# Fitting an antibody Fv to Gp11

A tyrosine stood out from a helix near the N-terminus of Gp11, and the starting antibody surrounded it with loops from both its heavy chain (HC) and its light chain (LC). Just beyond that helix, a loop carried a histidine that also met both chains.

The target, Gp11: MTEADLYPHLAHLAGGQVYPYVAPLLDGRPSVALPWVVFSLISSVSADVMGGQAESSVSVQIDVYAGTVTQARQIRQDAREAIMLLAPGSVSEMQDYIPENRCYRATLEFQVTV

The starting Fv: VH: EVQLVESGGGLVQPGGSLRLSCAASGFTFSNLNMHWVRQAPGKGLEWVASIALRNGFTYYADSVKGRFTISADTSKNTAYLQMNSLRAEDTAVYYCARLTPELYYSPEGYWGQGTLVTVSS VL: DIQMTQSPSSLSASVGDRVTITCRASQSISSYLAWYQQKPGKAPKLLIYSGSNLASGVPSRFSGSRSGTDFTLTISSLQPEDFATYYCQQGYYLPYTFGQGTKVEIK

Computed backbone of the complex, before any changes:
């Protein structure tokens, strides 16, 4: 599973402001207005480690950045619904505030077996 | 003052090639998705191809996959559709367009005026 | 791919009539549906986005609604300039797909 395979599931989030790994930057700072979404393919683990068939498990992280925690949580919920067709496992959620950027972050992590 | 202008349409024989251009103005091109949509004479709208301009991800309708290539040059604010191995059923007006989801933050859905491609002997 | 089934394919109506066009998605698309109007020789024009939101400059006689995967475009009192073809389009899952269109003709 590549970034291009995942993107169609997420492309509608945050008004289309959905980017792999890093939001667009200008002079080292985000060049797009809140909200935006970043997604990352964190790791890939071979099924040979996990049980004898050639299966892969990919860890995915989705970070939602927004001006309020309510908006960040709502967009993360939309992301969670959007990825249900991938049959995600090990789903976890967290949220925090990023003082440097004066924004909230809501994170969704999950695993997909390919 | 957002504008999309298609060009490069014309008459071509079956098996031939043609390259369409979509010049954009009045917005930051590299942060948007761009789409090619075609309309055969007297028929409905058919999505053809999309590019996620920031990252270069490309997507194609099954009817054109392997024959058409969507690309962009963000320094020229221009998207392209390279059409190879053209068939009579590819005859259509080709539009470049901004579709969803960008419409939620800029609800002016923008389409170019279209460029006609005719594939005929 | 998400299929969009639009009905009717055509209809005849008089000025002043209430016109309803429906569009069904083959799976959930949340509210990610747009309606377009197209006149002969012209590019499509956005009427409704997000299922029910009126685009800038579009008359209030146009409205959109959703019930599950069924979406409806309503013209409350048809005007002469409304004779056109109407398309729905889902924006939930790439590739974004269109209904086959509904031609509204003068009776």
């Amino acid at each position: 599973m590549t970034e291009a395979d995942l993107y169609p599931h997420l492309a509608h989030l945050a008004g289309g402001q959905v980017y792999p790994y890093v939001a667009p930057l200008l002079d080292g700072r985000p060049s797009v207005a809140l909200p935006w979404v970043v997604f990352s393919l964190i790791s890939s683990v071979s099924a040979d480690v996990m049980g004898g068939q050639a299966e892969s498990s990919v860890s995915v992280q989705i970070d939602v950045y927004a001006g309020t925690v309510t908006q960040a949580r709502q967009i993360r919920q939309d992301a969670r619904e959007a990825i249900m067709l991938l049959a995600p496992g090990s789903v976890s959620e967290m949220q925090d505030y990023i003082p440097e950027n004066r924004c909230y972050r809501a994170t969704l992590e999950f695993q997909v077996t390919v | 003052e957002v504008q999309l202008v298609e060009s490069g349409g014309g008459l071509v024989q079956p098996g031939g090639s043609l390259r369409l251009s979509c010049a954009a103005s009045g917005f930051t091109f590299s942060n948007l998705n761009m789409h090619w949509v075609r309309q055969a004479p007297g028929k409905g709208l058919e999505w053809v191809a999309s590019i996620a301009l920031r990252n270069g991800f490309t997507y194609y309708a099954d009817s054109v996959k392997g024959r058409f290539t969507i690309s962009a040059d963000t320094s020229k604010n221009t998207a392209y559709l390279q059409m190879n191995s053209l068939r009579a059923e590819d005859t259509a007006v080709y539009y470049c367009a901004r579709l969803t989801p960008e419409l939620y933050y800029s609800p002016e859905g923008y389409w170019g005026q279209g460029t006609l491609v005719t594939v005929s002997s | 791919d998400i299929q969009m089934t639009q009905s009717p394919s055509s209809l005849s109506a008089s000025v002043g009539d209430r016109v309803t066009i429906t569009c069904r998605a083959s799976q959930s698309i949340s509210s990610y549906l747009a309606w377009y109007q197209q006149k002969p020789g012209k590019a499509p024009k956005l009427l409704i986005y997000s299922g029910s939101n009126l685009a800038s400059g579009v008359p209030s006689r146009f409205s959109g609604s959703r019930s599950g995967t069924d979406f409806t475009l309503t013209i409350s009192s048809l005007q002469p300039e409304d004779f056109a073809t109407y398309y729905c389009q889902q924006g939930y899952y790439l590739p974004y797909t269109f209904g086959q269109g509904t031609k509204v003709e003068i009776k």

Every structure and effect described here came from a computed prediction of the interface, and none was measured. Numbering runs sequentially along each chain, without an antibody numbering scheme. Binder residues carry an HC or LC label, and unlabeled residues belong to Gp11, including the tyrosine, Y7, and the histidine, H12. Each round began from the parent sequence, meaning the best design up to that point.

Round 1. HC R54P replaced a CDR-H2 arginine that lay against Y19 and P24 of the target. When it was modeled, the complex was stabilized, and the substitution entered the parent sequence. Proline touched the same residues, so the contacts alone did not explain the gain. Its compact ring may have suited these largely nonpolar neighbors better than a long, charged side chain, or it may have stiffened the loop.

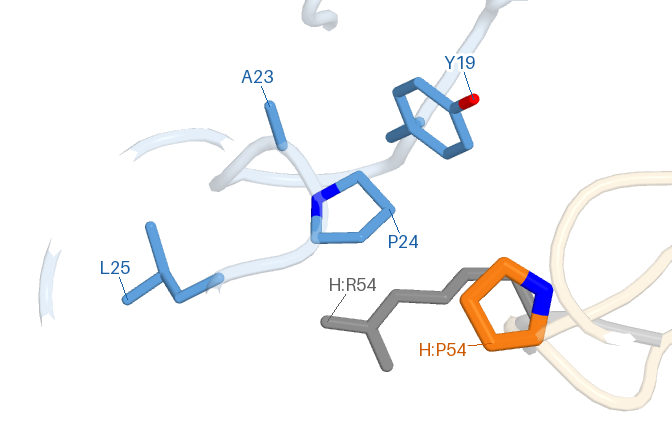
HC R54P beside Y19, A23, P24 and L25, with the old side chain in gray, the new one in orange and the target's residues in blue. Only one of the repeated predictions is pictured each time, with dashes for its possible hydrogen bonds; some don't hold up in repeat predictions, and the text doesn't count them.

Round 2. HC F57W enlarged a CDR-H2 ring that rested on E3, A4 and Y7 in the helix and on P20 in a strand. Against the parent sequence, the prediction came out worse, so phenylalanine stayed. Tryptophan kept those partners and reached F39, while HC Y105 gained contact with G15 and a hydrogen bond to the P35 backbone. The added contacts did not account for the loss, though the larger ring may have fitted awkwardly.

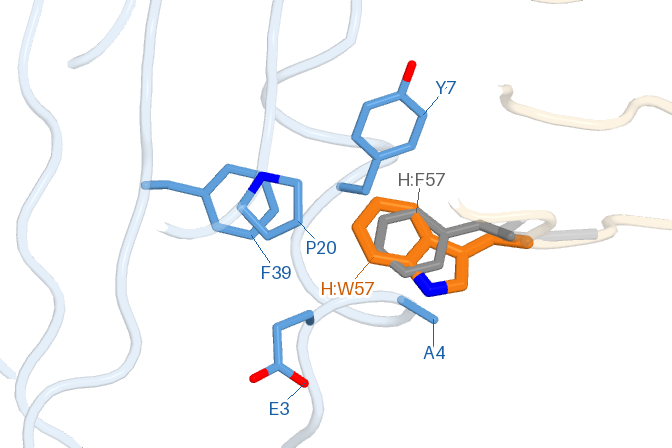
HC F57W among target residues E3, A4, Y7, P20 and F39.

Round 3. HC P54L/LC Y92M changed the proline on Y19 and P24, along with a CDR-L3 tyrosine that touched H12 and A82 and hydrogen-bonded to H12 through its backbone. Where these substitutions were made, predicted affinity slipped, and both were dropped. Leucine held Y19 but lost P24, whereas methionine kept the tyrosine's contacts. Nearby, LC Y93 traded P8 for A82 and L85. Letting go of the target prolines may have been costly, but neither substitution could be blamed alone.

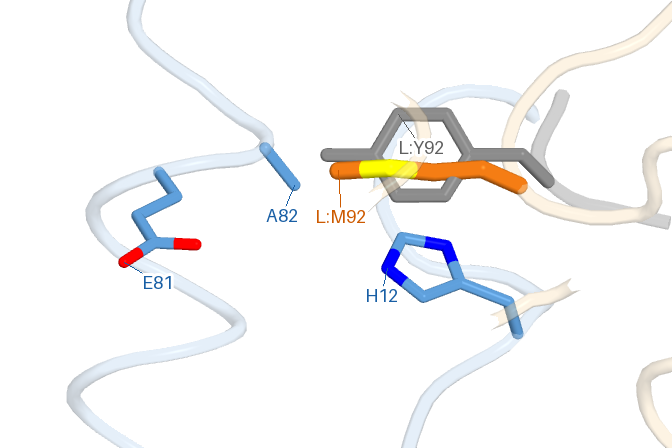
LC Y92M next to H12, E81 and A82 of Gp11.

Round 4. HC F57M/Y59N replaced two CDR-H2 aromatics. The phenylalanine covered E3, A4, Y7 and P20, and the tyrosine lay on Y7 and P8 while hydrogen-bonding to the A4 backbone. The pair greatly weakened predicted binding and was discarded. Methionine lost A4, and asparagine lost the hydrogen bond and only grazed Y7 and P8, although HC Y105 picked up G15. Removing both rings probably left the helix poorly covered.

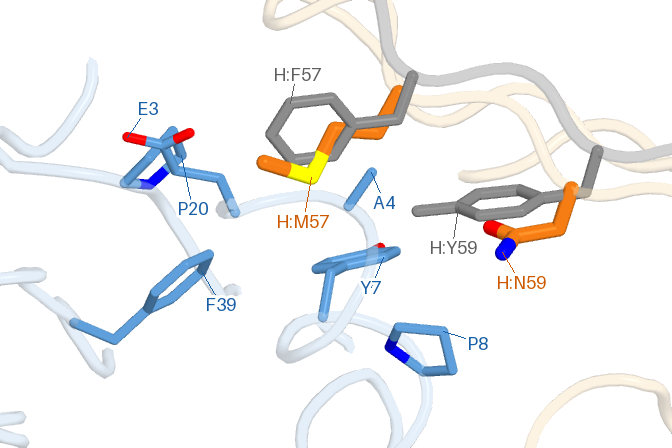
HC F57M/Y59N with target residues E3, A4, Y7, P8, P20 and F39.

Round 5. LC Y32W/Y92F altered two tyrosines that touched H12, one in CDR-L1 and the other, which also met A82, in CDR-L3. Following this change, the Fv was expected to bind more tightly, and both substitutions were kept. The H12 contacts survived, tryptophan extended to D78, and phenylalanine added E81. New hydrogen bonds linked LC S30 to E81 and HC N55 to the V18 backbone, and HC N33 settled against Y7. The pair plausibly helped by spreading the light chain further over the helix bearing D78 and E81.

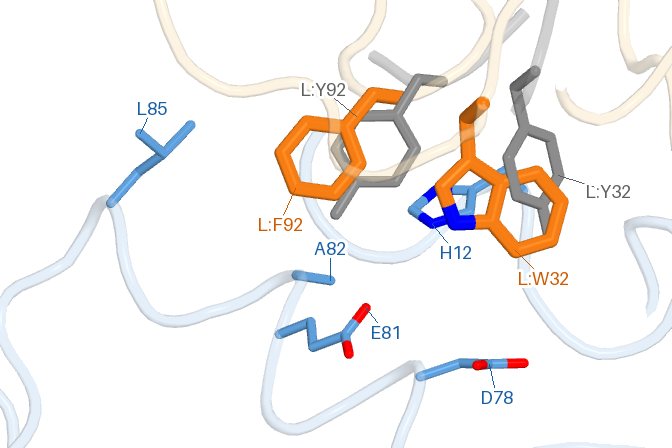
LC Y32W/Y92F alongside H12, D78, E81, A82 and L85 of the target.

Round 6. HC N55V/LC Y93L changed a CDR-H2 asparagine that touched P20 and bonded to the V18 backbone, plus a CDR-L3 tyrosine on P8 and H9. Together they improved predicted binding and joined the parent sequence. Valine kept P20 without the hydrogen bond, and leucine kept P8 and H9. HC N31 gained P24, while HC N33 eased off Y7 and HC E102 left G15. Aliphatic side chains may have suited the target's proline rings, though the share due to each was unknown.

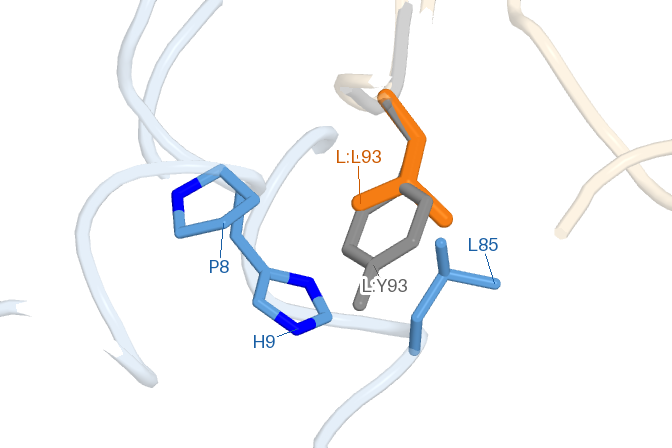
LC Y93L near target residues P8, H9 and L85.

Round 7. HC F57T/LC G91F removed the ring lying on E3, A4 and Y7, and added one at a CDR-L3 glycine that only brushed H12. Compared with the parent sequence, the computed result was far worse, and neither substitution was retained. The Fv could not be placed reliably on Gp11, leaving no new contacts to interpret. Threonine may have uncovered the helix, the new phenylalanine may have crowded H12, or both.

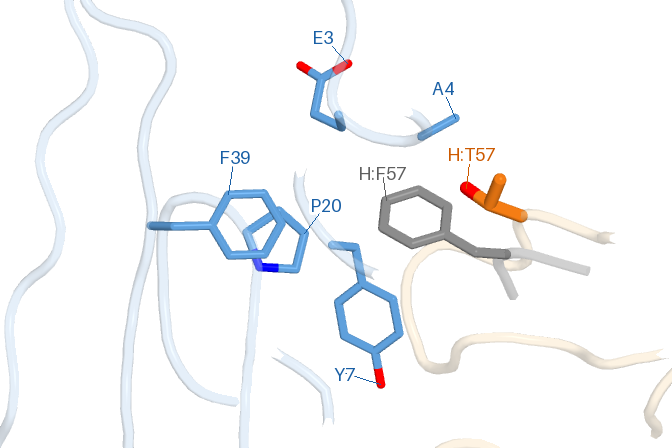
HC F57T shown with E3, A4, Y7, P20 and F39 of Gp11.

Round 8. HC P101G/LC S28N replaced a CDR-H3 proline resting on H12 and a CDR-L1 serine with no consistent partner on the target. With these substitutions in place, predicted affinity was roughly preserved, and the parent sequence stood. Glycine merely skimmed H12 and G15, and asparagine found no lasting contact. The proline's contribution therefore seemed modest, unless the two changes offset each other.

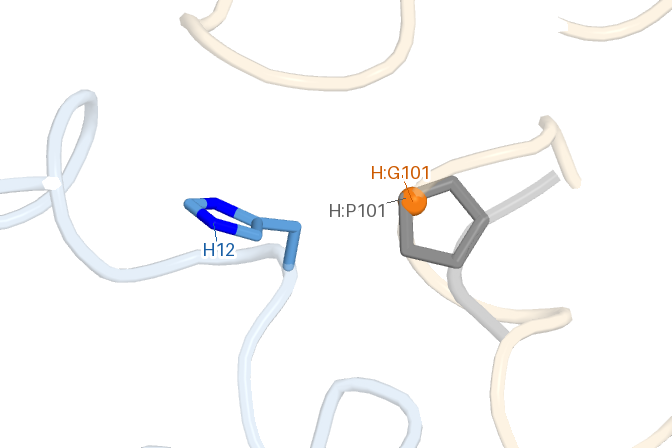
HC P101G beside the target's H12.

Round 9. HC N33F put a ring in place of the CDR-H1 asparagine that hydrogen-bonded to Y7. It sharply weakened modeled binding and was rejected. Phenylalanine pressed against Y7 and A11, and the Fv shifted on the target. HC N31 lost P24 and V32 and exchanged its backbone hydrogen bond to Y19 for a different one, while HC V55 gained Y7 and Y19. The spot apparently called for a small polar partner for Y7, with little room for bulk.

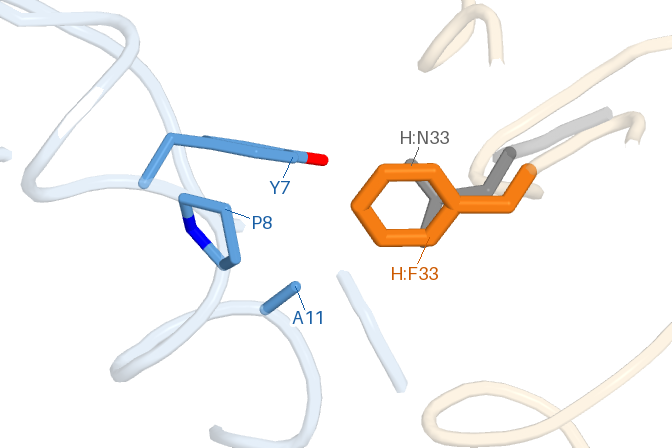
HC N33F with target residues Y7, P8 and A11, the old binder superimposed on the new pose.

Round 10. HC Y59R/P101L changed the tyrosine that bonded to the A4 backbone and covered Y7 and P8, together with the proline on H12. Afterward, the Fv was predicted to bind far less tightly, so the pair was set aside. Arginine retained only P8, and leucine left H12 and scarcely reached G15. HC N31 also lost P24 and its backbone bond to Y19. Since removing the proline had been tolerated in round 8, the tyrosine was the likelier loss, although leucine's bulk could also have hurt.

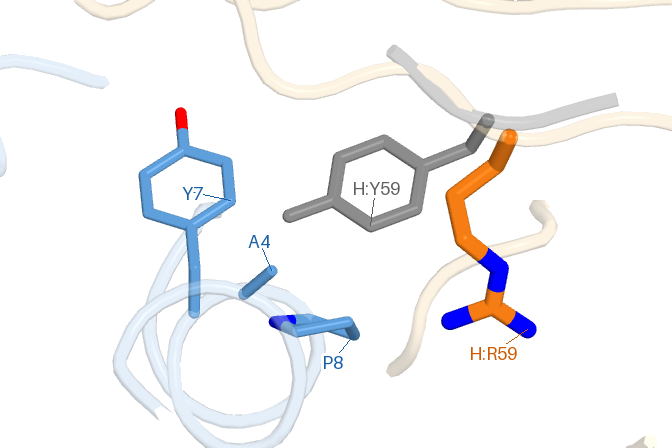
HC Y59R next to A4, Y7 and P8 of the target.

Round 11. LC Q27M swapped a CDR-L1 glutamine that leaned on L85. When it was modeled, the stability of the complex was essentially unaffected, and glutamine remained. Methionine touched L85 as well. A more hydrophobic side chain can suit a leucine neighbor, but this contact was perhaps too peripheral for the difference to matter.

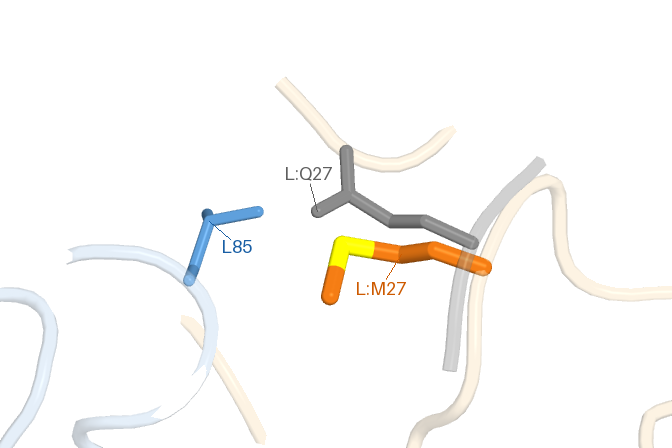
LC Q27M beside L85 of Gp11.

Round 12. HC Y105L replaced a CDR-H3 tyrosine lying across A14, G15 and P35 in the target's loops. Relative to the parent sequence, the prediction was about equivalent, and the substitution was not carried forward. Leucine made no persistent contact with Gp11, which suggested that the tyrosine's hold on these loops brought little net benefit.

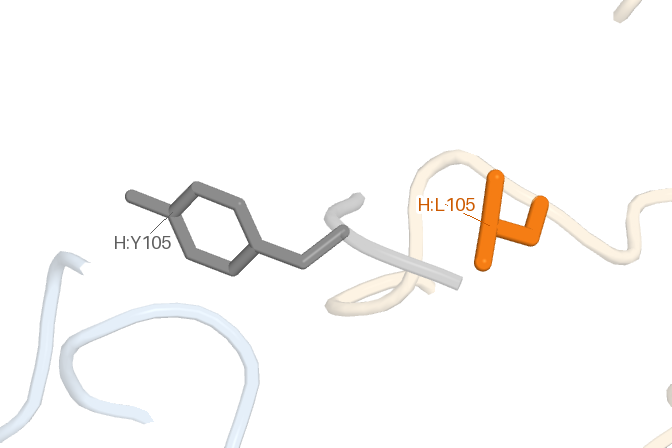
HC Y105L, with the old binder superimposed on the new pose and no target residue close enough to draw.

Round 13. LC F92W enlarged the CDR-L3 residue that touched H12, E81, A82 and L85 and bonded to H12 through its backbone. With tryptophan there, computed affinity fell, so phenylalanine was kept. The bond to H12 and most of the packing persisted, but L85 was lost, as were the hydrogen bonds from LC S30 to E81 and from the HC N31 backbone to Y19. The bigger ring may have nudged the Fv enough to disturb both chains.

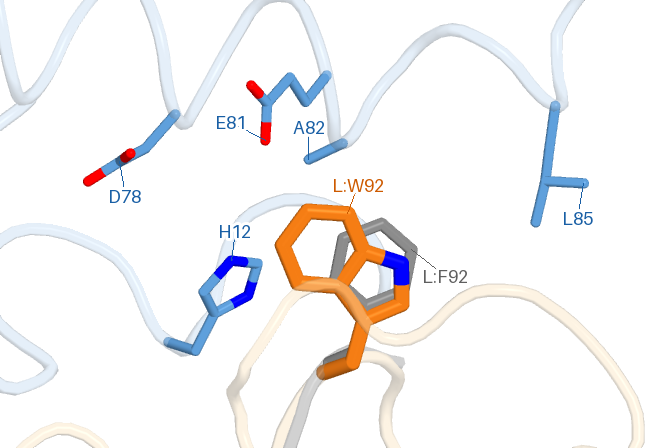
LC F92W among target residues H12, D78, E81, A82 and L85.

Round 14. LC S28E/L93F placed an acid at the serine that lacked a regular target partner, and a ring at the leucine on P8 and H9. The pair weakened predicted binding and was left out. Glutamate stayed unengaged and phenylalanine met the same residues as leucine, so the contacts offered no explanation. A preference for leucine over an aromatic would agree with round 6, but the added charge could not be excluded.

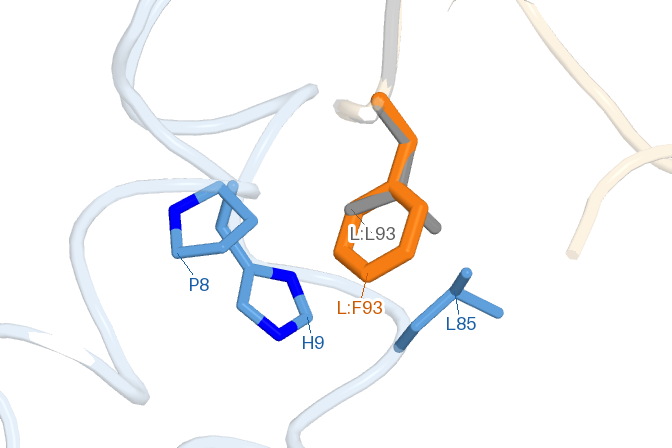
LC L93F beside target residues P8, H9 and L85.

The best design was the one reached in round 6, carrying HC R54P/N55V and LC Y32W/Y92F/Y93L. It was predicted to bind far better than the starting Fv, and its interface was modeled with confidence.

The final Fv: VH: EVQLVESGGGLVQPGGSLRLSCAASGFTFSNLNMHWVRQAPGKGLEWVASIALPVGFTYYADSVKGRFTISADTSKNTAYLQMNSLRAEDTAVYYCARLTPELYYSPEGYWGQGTLVTVSS VL: DIQMTQSPSSLSASVGDRVTITCRASQSISSWLAWYQQKPGKAPKLLIYSGSNLASGVPSRFSGSRSGTDFTLTISSLQPEDFATYYCQQGFLLPYTFGQGTKVEIK

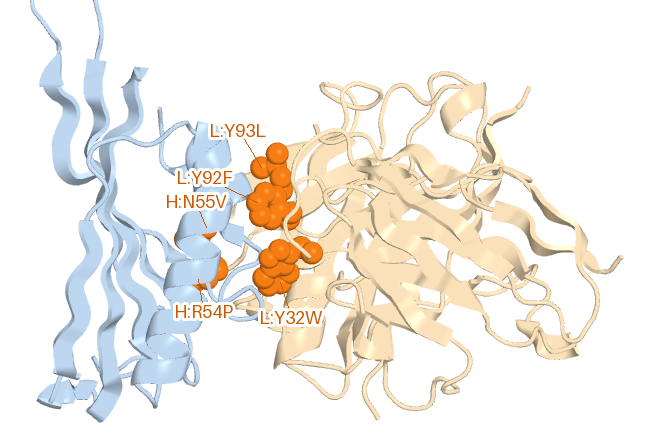
The whole final complex, with Gp11 in pale blue, the Fv in pale orange and the side chains that differ from the start as orange spheres.

Taken together, the predictions favored a binder that closely covered the helix around Y7 and P8. That meant a small hydrogen-bonding side chain at HC 33, phenylalanine at HC 57 and probably tyrosine at HC 59, which could both cover the helix and bond to its backbone. Beside Y19 and P24, they favored proline at HC 54. Valine at HC 55 and leucine at LC 93, each against a target proline, were favored as a pair. So were tryptophan at LC 32 and phenylalanine at LC 92, which bridged from H12 to the helix running through D78 and L85.

The predictions were largely indifferent to methionine at LC 27, leucine at HC 105, and glycine at HC 101 combined with asparagine at LC 28. They argued against a bulky ring at HC 33, against tryptophan at HC 57 or LC 92, and against combinations that stripped the ring from HC 57 or HC 59. On this surface, a side chain's fit appeared to matter more than how many target residues it reached.